A tyrosine stands next to a phenylalanine on a loop of our target, a Bacteroidaceae lipoprotein of the rSAM/lipoprotein system. The site also includes a greasy helical stretch and several charged residues, and facing it is a 94-residue, three-helix minibinder. Every structure and binding outcome here is computed, and none is measured.

Target: MKQSSKWLRAFNVFLSSILALLGYTSCGESSVEYGTPYAKYEIKGKVTDKENKNAVSGARVIVKALNRDLRPLSSYFTDTVYTDKEGNYIYQNEDAMSENYQVVCEDPSNTYQSDSTRIKMEPEGGEGWYQGSDSRTVDFEEDKKKP

Starting binder: SNEKFEKLLEKVLEVIDEMIKVVENENDPEKMAEHLYRVLEKSEEGNELIDDIAENVPLSDEQKEVLKFLAKPVATLTYISEKLLDEVEEEIAN

Here is the predicted structure of the unmutated complex.
């Protein structure tokens, strides 16, 4: 692997930072301009009744950040938002570095079936360690549960 | 209790050891990939331990802050390691 790789450099800087926290100071690359990647992620959408198109208020939308094998990161990166009176929700994240998300829609009133989908987010428009931003629309059209 | 936190510390040290091996093998893409896969595997095990402790251990406020403090660096490491692994795997395929 060539030393020009920015990901190898980020890896080395990250390791050096950990070693410094442990009181271990031997890294040769101390340096200079340090960066770790970050990005701005947004997922928004609307939850509606599939038949009549009316908004579903109070639906629970659970967003789970996933690794590239589609397994969840720590539960500290699972978040829950609720739809408003117009059925809209929004999720925003700058803390978890993840391109894969699972979005789960549940209905606490137990009127509608649960649904989920997976998305990949690809931040663009960044410079340097700022990878950019991505905003995705994820709508749910929900079927009522059968008697 | 201290037993689960001791296991978490051991896992953190295992992750660091594999990271050092990635750097030590920077000129051998196949060995880099091997150790990067191990970094990712052990980081996932660390996440599982963090979640287990958070759910099943009565925690002081200080202990809760330690777990929160660890989760973000693990996510950052996972992202960097995945991007580096992508580059290394492309180099091997050439």
């Amino acid at each position: 692997m060539k030393q020009s790789s920015k990901w190898l450099r980020a890896f080395n800087v990250f390791l050096s930072s950990i070693l410094a926290l442990l009181g271990y100071t031997s890294c040769g690359e101390s340096s200079v301009e340090y960066g770790t990647p970050y990005a701005k992620y947004e997922i928004k959408g609307k939850v509606t009744d599939k038949e009549n198109k009316n908004a579903v208020s109070g639906a629970r939308v659970i967003v789970k950040a996933l690794n590239r094998d589609l397994r969840p990161l720590s539960s500290y990166f699972t978040d829950t938002v609720y739809t408003d009176k117009e059925g809209n929700y929004i999720y925003q994240n700058e803390d978890a570095m993840s391109e894969n998300y699972q979005v789960v829609c549940e209905d606490p009133s137990n009127t509608y079936q649960s649904d989920s989908t997976r998305i990949k987010m690809e931040p663009e428009g960044g410079e340097g360690w700022y990878q950019g931003s991505d905003s995705r629309t994820v709508d749910f059209e929900e079927d009522k549960k059968k008697p | 209790s201290n037993e689960k936190f001791e296991k978490l510390l051991e896992k953190v040290l295992e992750v660091i050891d594999e990271m050092i091996k990635v750097v030590e093998n920077e000129n051998d893409p196949e060995k880099m990939a091997e150790h990067l896969y191990r970094v990712l595997e052990k980081s996932e095990e660390g996440n599982e331990l963090i979640d287990d402790i958070a759910e099943n251990v009565p925690l002081s406020d200080e202990q809760k802050e330690v777990l929160k403090f660890l989760a973000k660096p693990v996510a950052t490491l996972t992202y960097i390691s995945e991007k580096l692994l992508d580059e290394v795997e492309e180099e091997i395929a050439n």

At the start, the binder's first helix lies along target Phe11, Leu15 and Ile18. Its second and third helices flank that tyrosine, target Tyr76, and the third continues past target Phe14, Trp7 and Arg68. Each round alters the baseline, the best binder so far.

Q: Is the binder worse than the baseline after proline 73 to leucine?

A: No, it is predicted to bind better, and the leucine stays. In the third helix, proline only grazes target Phe14, whereas leucine rests against it, and binder Phe69 gains contact with target Leu21. Leucine probably suits both the greasy surface and the helix, whose backbone hydrogen bonding proline interrupts.

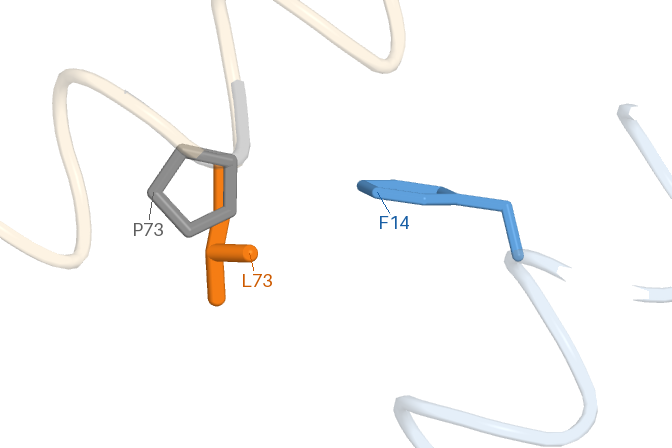
Proline 73 to leucine beside target Phe14, with the old side chain gray, the new one orange and the target blue. In every panel, a dashed line is a polar contact in that particular model; only those that persist from model to model count as bonds in the text.

Q: Should glutamate 44 to lysine go into affinity maturation?

A: No; it seems to undermine predicted binding. From the second helix, glutamate forms a salt bridge with target Arg71 and a hydrogen bond with target Asn67. Lysine holds neither. Losing them, and bringing a positive charge near the arginine, apparently outweighs any relief of repulsion from target Asp69.

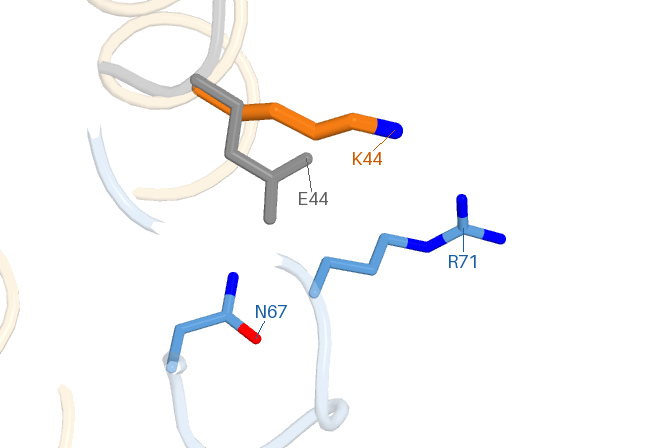
Glutamate 44 to lysine, with target Asn67 and Arg71.

Q: Would isoleucine 16 to leucine, with glutamate 87 to lysine, be a step backward?

A: Yes, modelled binding worsens. In the first helix, position 16 trades target Ile18 for Phe11, while binder Met19 and Ile20 lose target Leu15. In the third, position 87 gives up a hydrogen bond to target Ser5 and contact with Trp7. Either substitution could be responsible, and both are dropped.

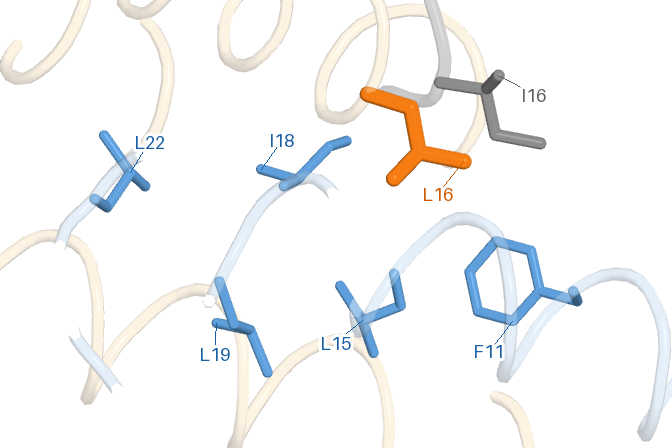
Isoleucine 16 to leucine, with target Phe11, Leu15 and Ile18.

Q: Would swapping the baseline for a variant with leucine 84 to tyrosine and glutamate 91 to tryptophan improve our hit?

A: No, the prediction is a large setback. Binder Leu84, late in the third helix, nestles among target Trp7, Leu8 and Phe11, while Glu91 only brushes target Met1 and Lys2. The variant cannot be placed reliably on the target, so its contacts are unknown. Crowding at position 84 is plausible but unproven.

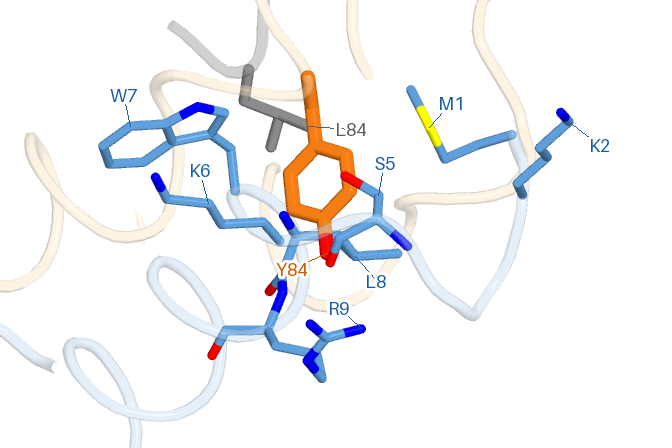
Leucine 84 to tyrosine, laid onto the earlier design's pose, with target residues including Trp7 and Leu8.

Q: Is the binder worse than the baseline after alanine 71 to aspartate and lysine 72 to phenylalanine?

A: Yes, it is predicted to bind far worse. The third-helix alanine fits against target Tyr76 and Phe77; aspartate instead hydrogen-bonds to target Ser74. Phenylalanine reaches Tyr76 but forfeits lysine's salt bridge to target Asp95, and several second-helix contacts vanish. Burying a charge beside aromatic rings may be costly, though the two effects cannot be separated.

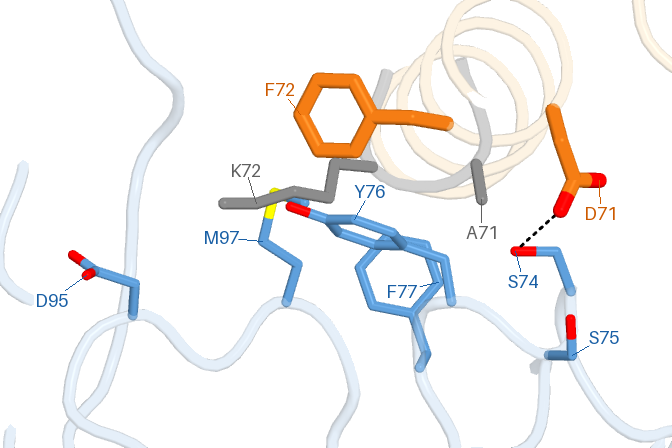
Alanine 71 to aspartate and lysine 72 to phenylalanine, with target Ser74, Tyr76, Phe77 and Asp95.

Q: Should asparagine 47 to phenylalanine go into affinity maturation?

A: Yes; it seems to boost predicted binding, and it joins the baseline. Asparagine, in the second helix, leans on target Ser74. The ring keeps that contact and adds the target's Leu73, while binder Asp51 gains a hydrogen bond to Ser74. Covering more nonpolar surface likely outweighs the contacts that binder Tyr79 loses with target Glu99.

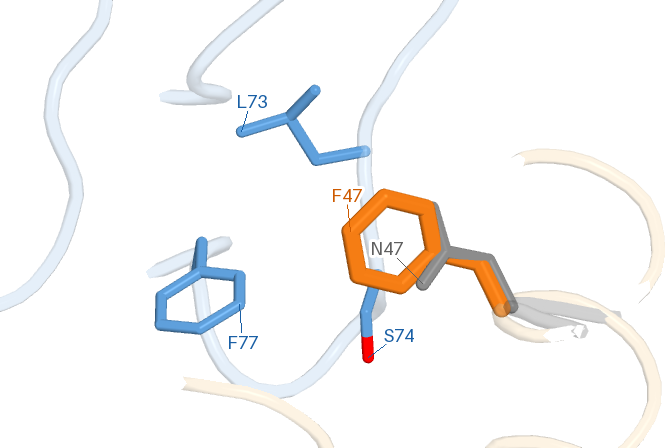
Asparagine 47 to phenylalanine, with target Leu73, Ser74 and Phe77.

Q: Would glutamate 91 to aspartate be a step backward?

A: No, the prediction is more like standing still, so glutamate remains. Near the binder's end, glutamate skims target Met1, and aspartate skims Met1 and Lys2. Shortening an acid this peripheral probably changes little that matters.

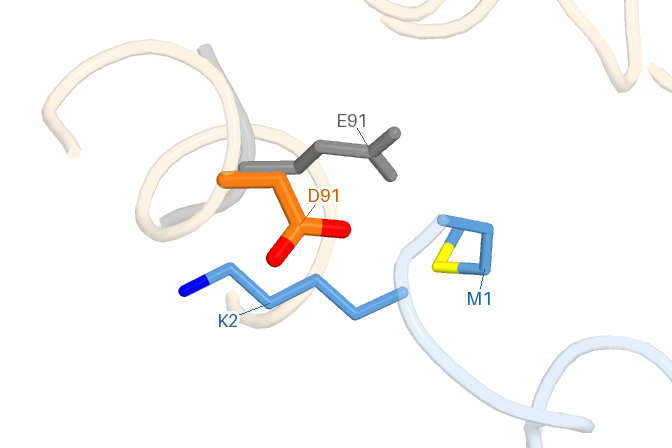
Glutamate 91 to aspartate, with target Met1 and Lys2.

Q: Would swapping the baseline for the lysine 83 to leucine variant improve our hit?

A: No, it is a large computed setback. This third-helix lysine both lies against target Trp7 and forms a salt bridge with target Glu99. Leucine does neither, and contacts with target Phe11 and Leu15 slip elsewhere. The spot seems to need lysine's combination of a long hydrocarbon stem and a positive tip.

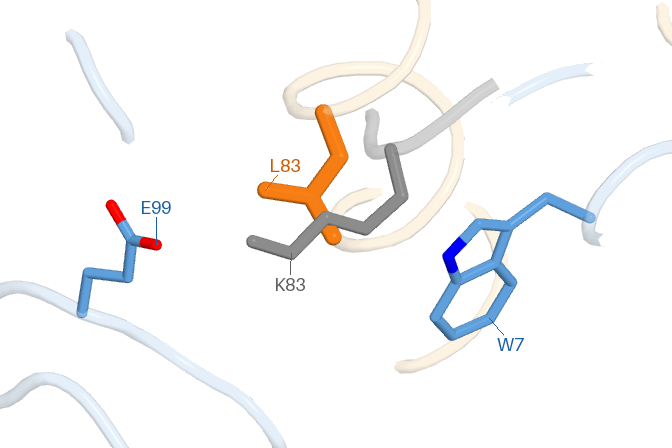
Lysine 83 to leucine, with target Trp7 and Glu99.

Q: Is the binder worse than the baseline after isoleucine 16 to phenylalanine and alanine 71 to glutamate?

A: Yes, modelled binding is far worse. Phenylalanine keeps target Ile18 and adds Leu22. Glutamate hydrogen-bonds to target Ser74 but leaves Tyr76, as does binder Ile50. Both variants with an acid at 71 thus lose the same grip on the tyrosine, which suggests alanine fits better, although neither tests that position alone.

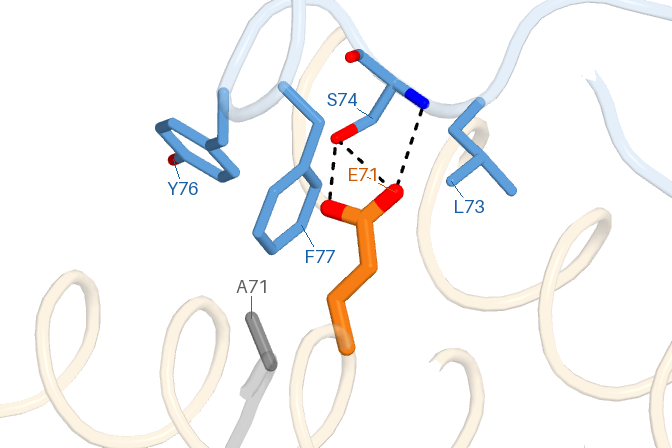
Alanine 71 to glutamate, with target Leu73, Ser74, Tyr76 and Phe77.

Q: Should the binder's leucine 73 to methionine go into affinity maturation?

A: It is optional; predicted binding seems unaffected, and leucine stays. Methionine reaches beyond target Phe14 to Ile18 and Leu21, while contacts with target Thr36 and Asn67 disappear elsewhere. Either greasy, helix-friendly side chain appears adequate.

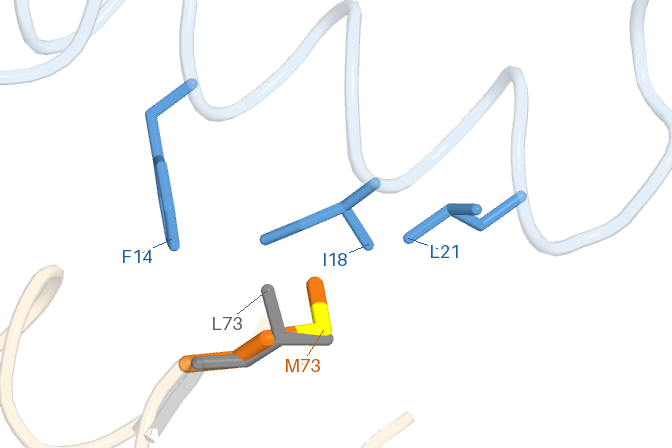
Leucine 73 to methionine, with target Phe14, Ile18 and Leu21.

Q: Would glutamate 30 to lysine be a step backward?

A: No, computed binding stands about still, and the baseline is unchanged. Neither side chain makes lasting contact with the target from this spot early in the second helix, which probably explains why reversing the charge is tolerated. Binder Met32 and Val88 leave target Met1 without evident cost.

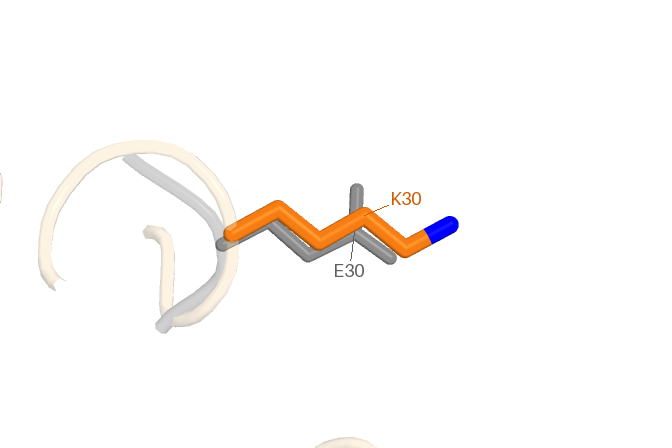
Glutamate 30 to lysine, with no target residue near enough to draw.

Q: Would swapping the baseline for the leucine 36 to tryptophan variant improve our hit?

A: No, a large setback is predicted. The second-helix leucine sits against target Phe11; tryptophan meets target Met1 instead, and binder Glu44 loses its packing against target Arg71. The double ring may be too bulky for leucine's space, and new contacts elsewhere evidently do not compensate.

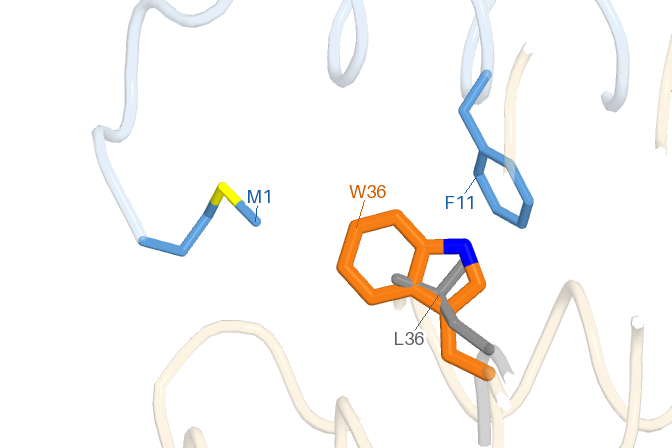
Leucine 36 to tryptophan, with target Met1 and Phe11.

Q: Is the binder worse than the baseline after leucine 77 to alanine?

A: No, it is expected to bind about the same, and leucine is retained. Alanine still touches target Phe14 from the third helix. Binder Met19 gains contact with that ring as binder Leu73 shifts from it to target Ile18, so neighbors may make up for the smaller side chain.

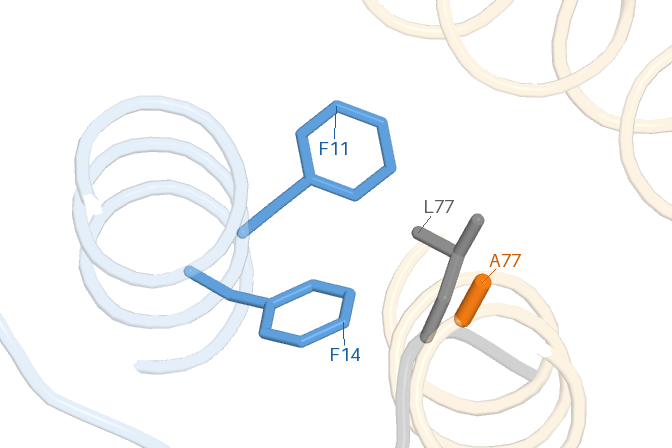
Leucine 77 to alanine, with target Phe11 and Phe14.

Q: Should leucine 77 to glycine go into affinity maturation?

A: It is optional; modelled binding seems unaffected, and the baseline stands. Glycine scarcely reaches target Phe14, but binder Met19 again picks up that ring. Since even removing the side chain is tolerated, position 77 probably bears little of the load.

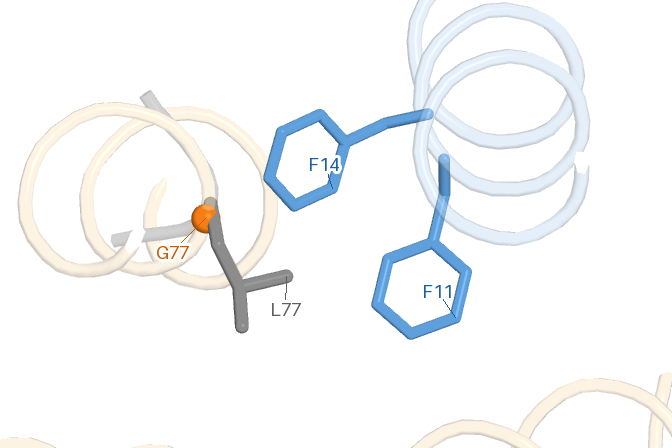
Leucine 77 to glycine, with target Phe11 and Phe14.

Q: Would lysine 72 to arginine be a step backward?

A: No, predicted binding holds about level, and lysine stays. Both side chains lie against target Phe77 and form a salt bridge with target Asp95, so one long, positive residue apparently serves as well as the other.

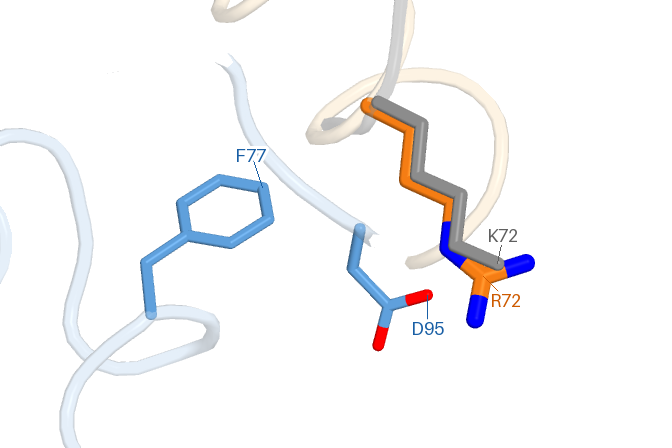
Lysine 72 to arginine, with target Phe77 and Asp95.

Q: Would swapping the baseline for the phenylalanine 47 to lysine variant improve our hit?

A: No, it is a computed setback. Lysine still touches target Leu73 and Ser74 and even adds a hydrogen bond to the backbone of target Pro72, so the contacts alone do not explain the result. A broad ring may cover this patch better than a flexible, charged chain that must shed water.

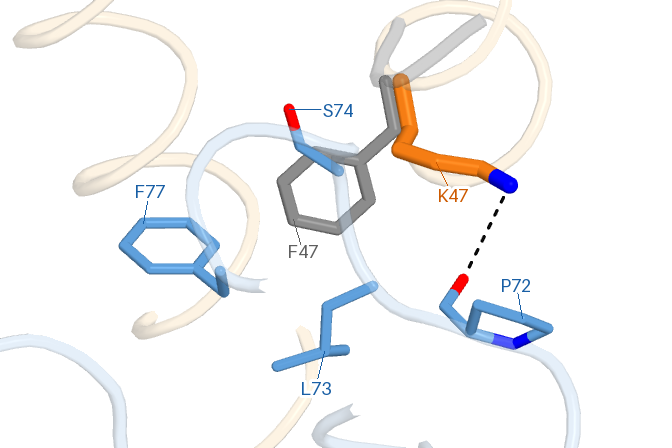
Phenylalanine 47 to lysine, with target Pro72, Leu73, Ser74 and Phe77.

Q: Is the binder worse than the baseline after alanine 54 to lysine and alanine 75 to lysine?

A: No, it is predicted to bind better, and both are kept. In the second helix, position 54 retains target Tyr76 and adds a hydrogen bond to Ser75. In the third, position 75 extends from target Phe77 to Leu73, Ala96 and Ser98, hydrogen-bonds to the Ala96 backbone, and takes over the salt bridge to target Asp95 from binder Lys72. Long stems with polar tips seem to suit these mixed surfaces, but neither substitution can be credited alone.

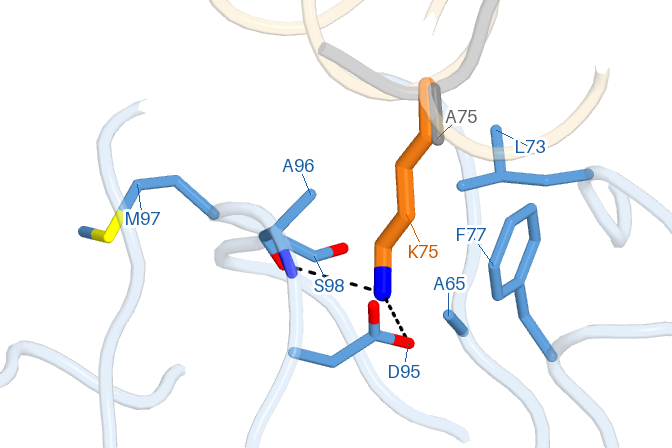
Alanine 75 to lysine, with target Leu73, Phe77, Asp95, Ala96 and Ser98.

The best design overall carries proline 73 to leucine, asparagine 47 to phenylalanine, alanine 54 to lysine and alanine 75 to lysine. It is predicted to bind far better than the start, with a confidently modelled interface.

Final binder: SNEKFEKLLEKVLEVIDEMIKVVENENDPEKMAEHLYRVLEKSEEGFELIDDIKENVPLSDEQKEVLKFLAKLVKTLTYISEKLLDEVEEEIAN

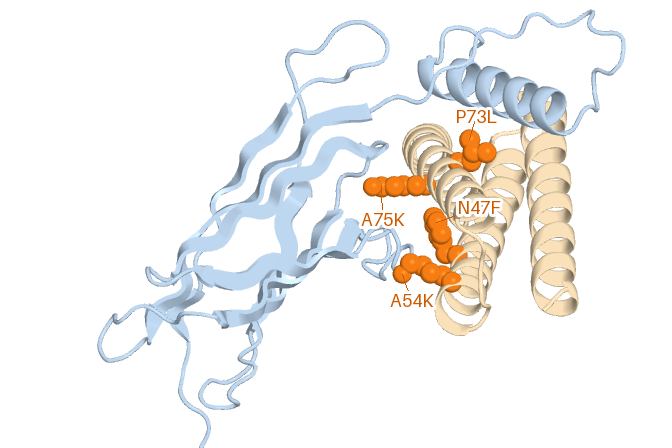
The final complex, with the target pale blue, the binder pale orange and the side chains that differ from the start as orange spheres.

So what does this target want? Along its greasy helical stretch, the predictions favor medium-sized nonpolar side chains on the binder: leucine or methionine at 73 against target Phe14, leucine at 36 against target Phe11 and, less certainly, the original Ile16 and Leu84. Around the loop bearing target Tyr76, they favor phenylalanine at binder position 47, the lysines at 54 and 75 taken together, and probably alanine at 71. They also favor matched charges, with binder Glu44 facing target Arg71 and binder Lys83 spanning target Trp7 and Glu99.

Binder positions 30, 77 and 91 tolerate the single substitutions tried, and 72 accepts arginine. The predictions argue against proline at 73, lysine at 44 or 47, leucine at 83 and tryptophan at 36 and, from paired substitutions only, against acids at 71 and a bulky ring at 84. An added hydrogen bond or a larger side chain does not by itself improve predicted binding; its shape and charge appear to need a matching patch of target.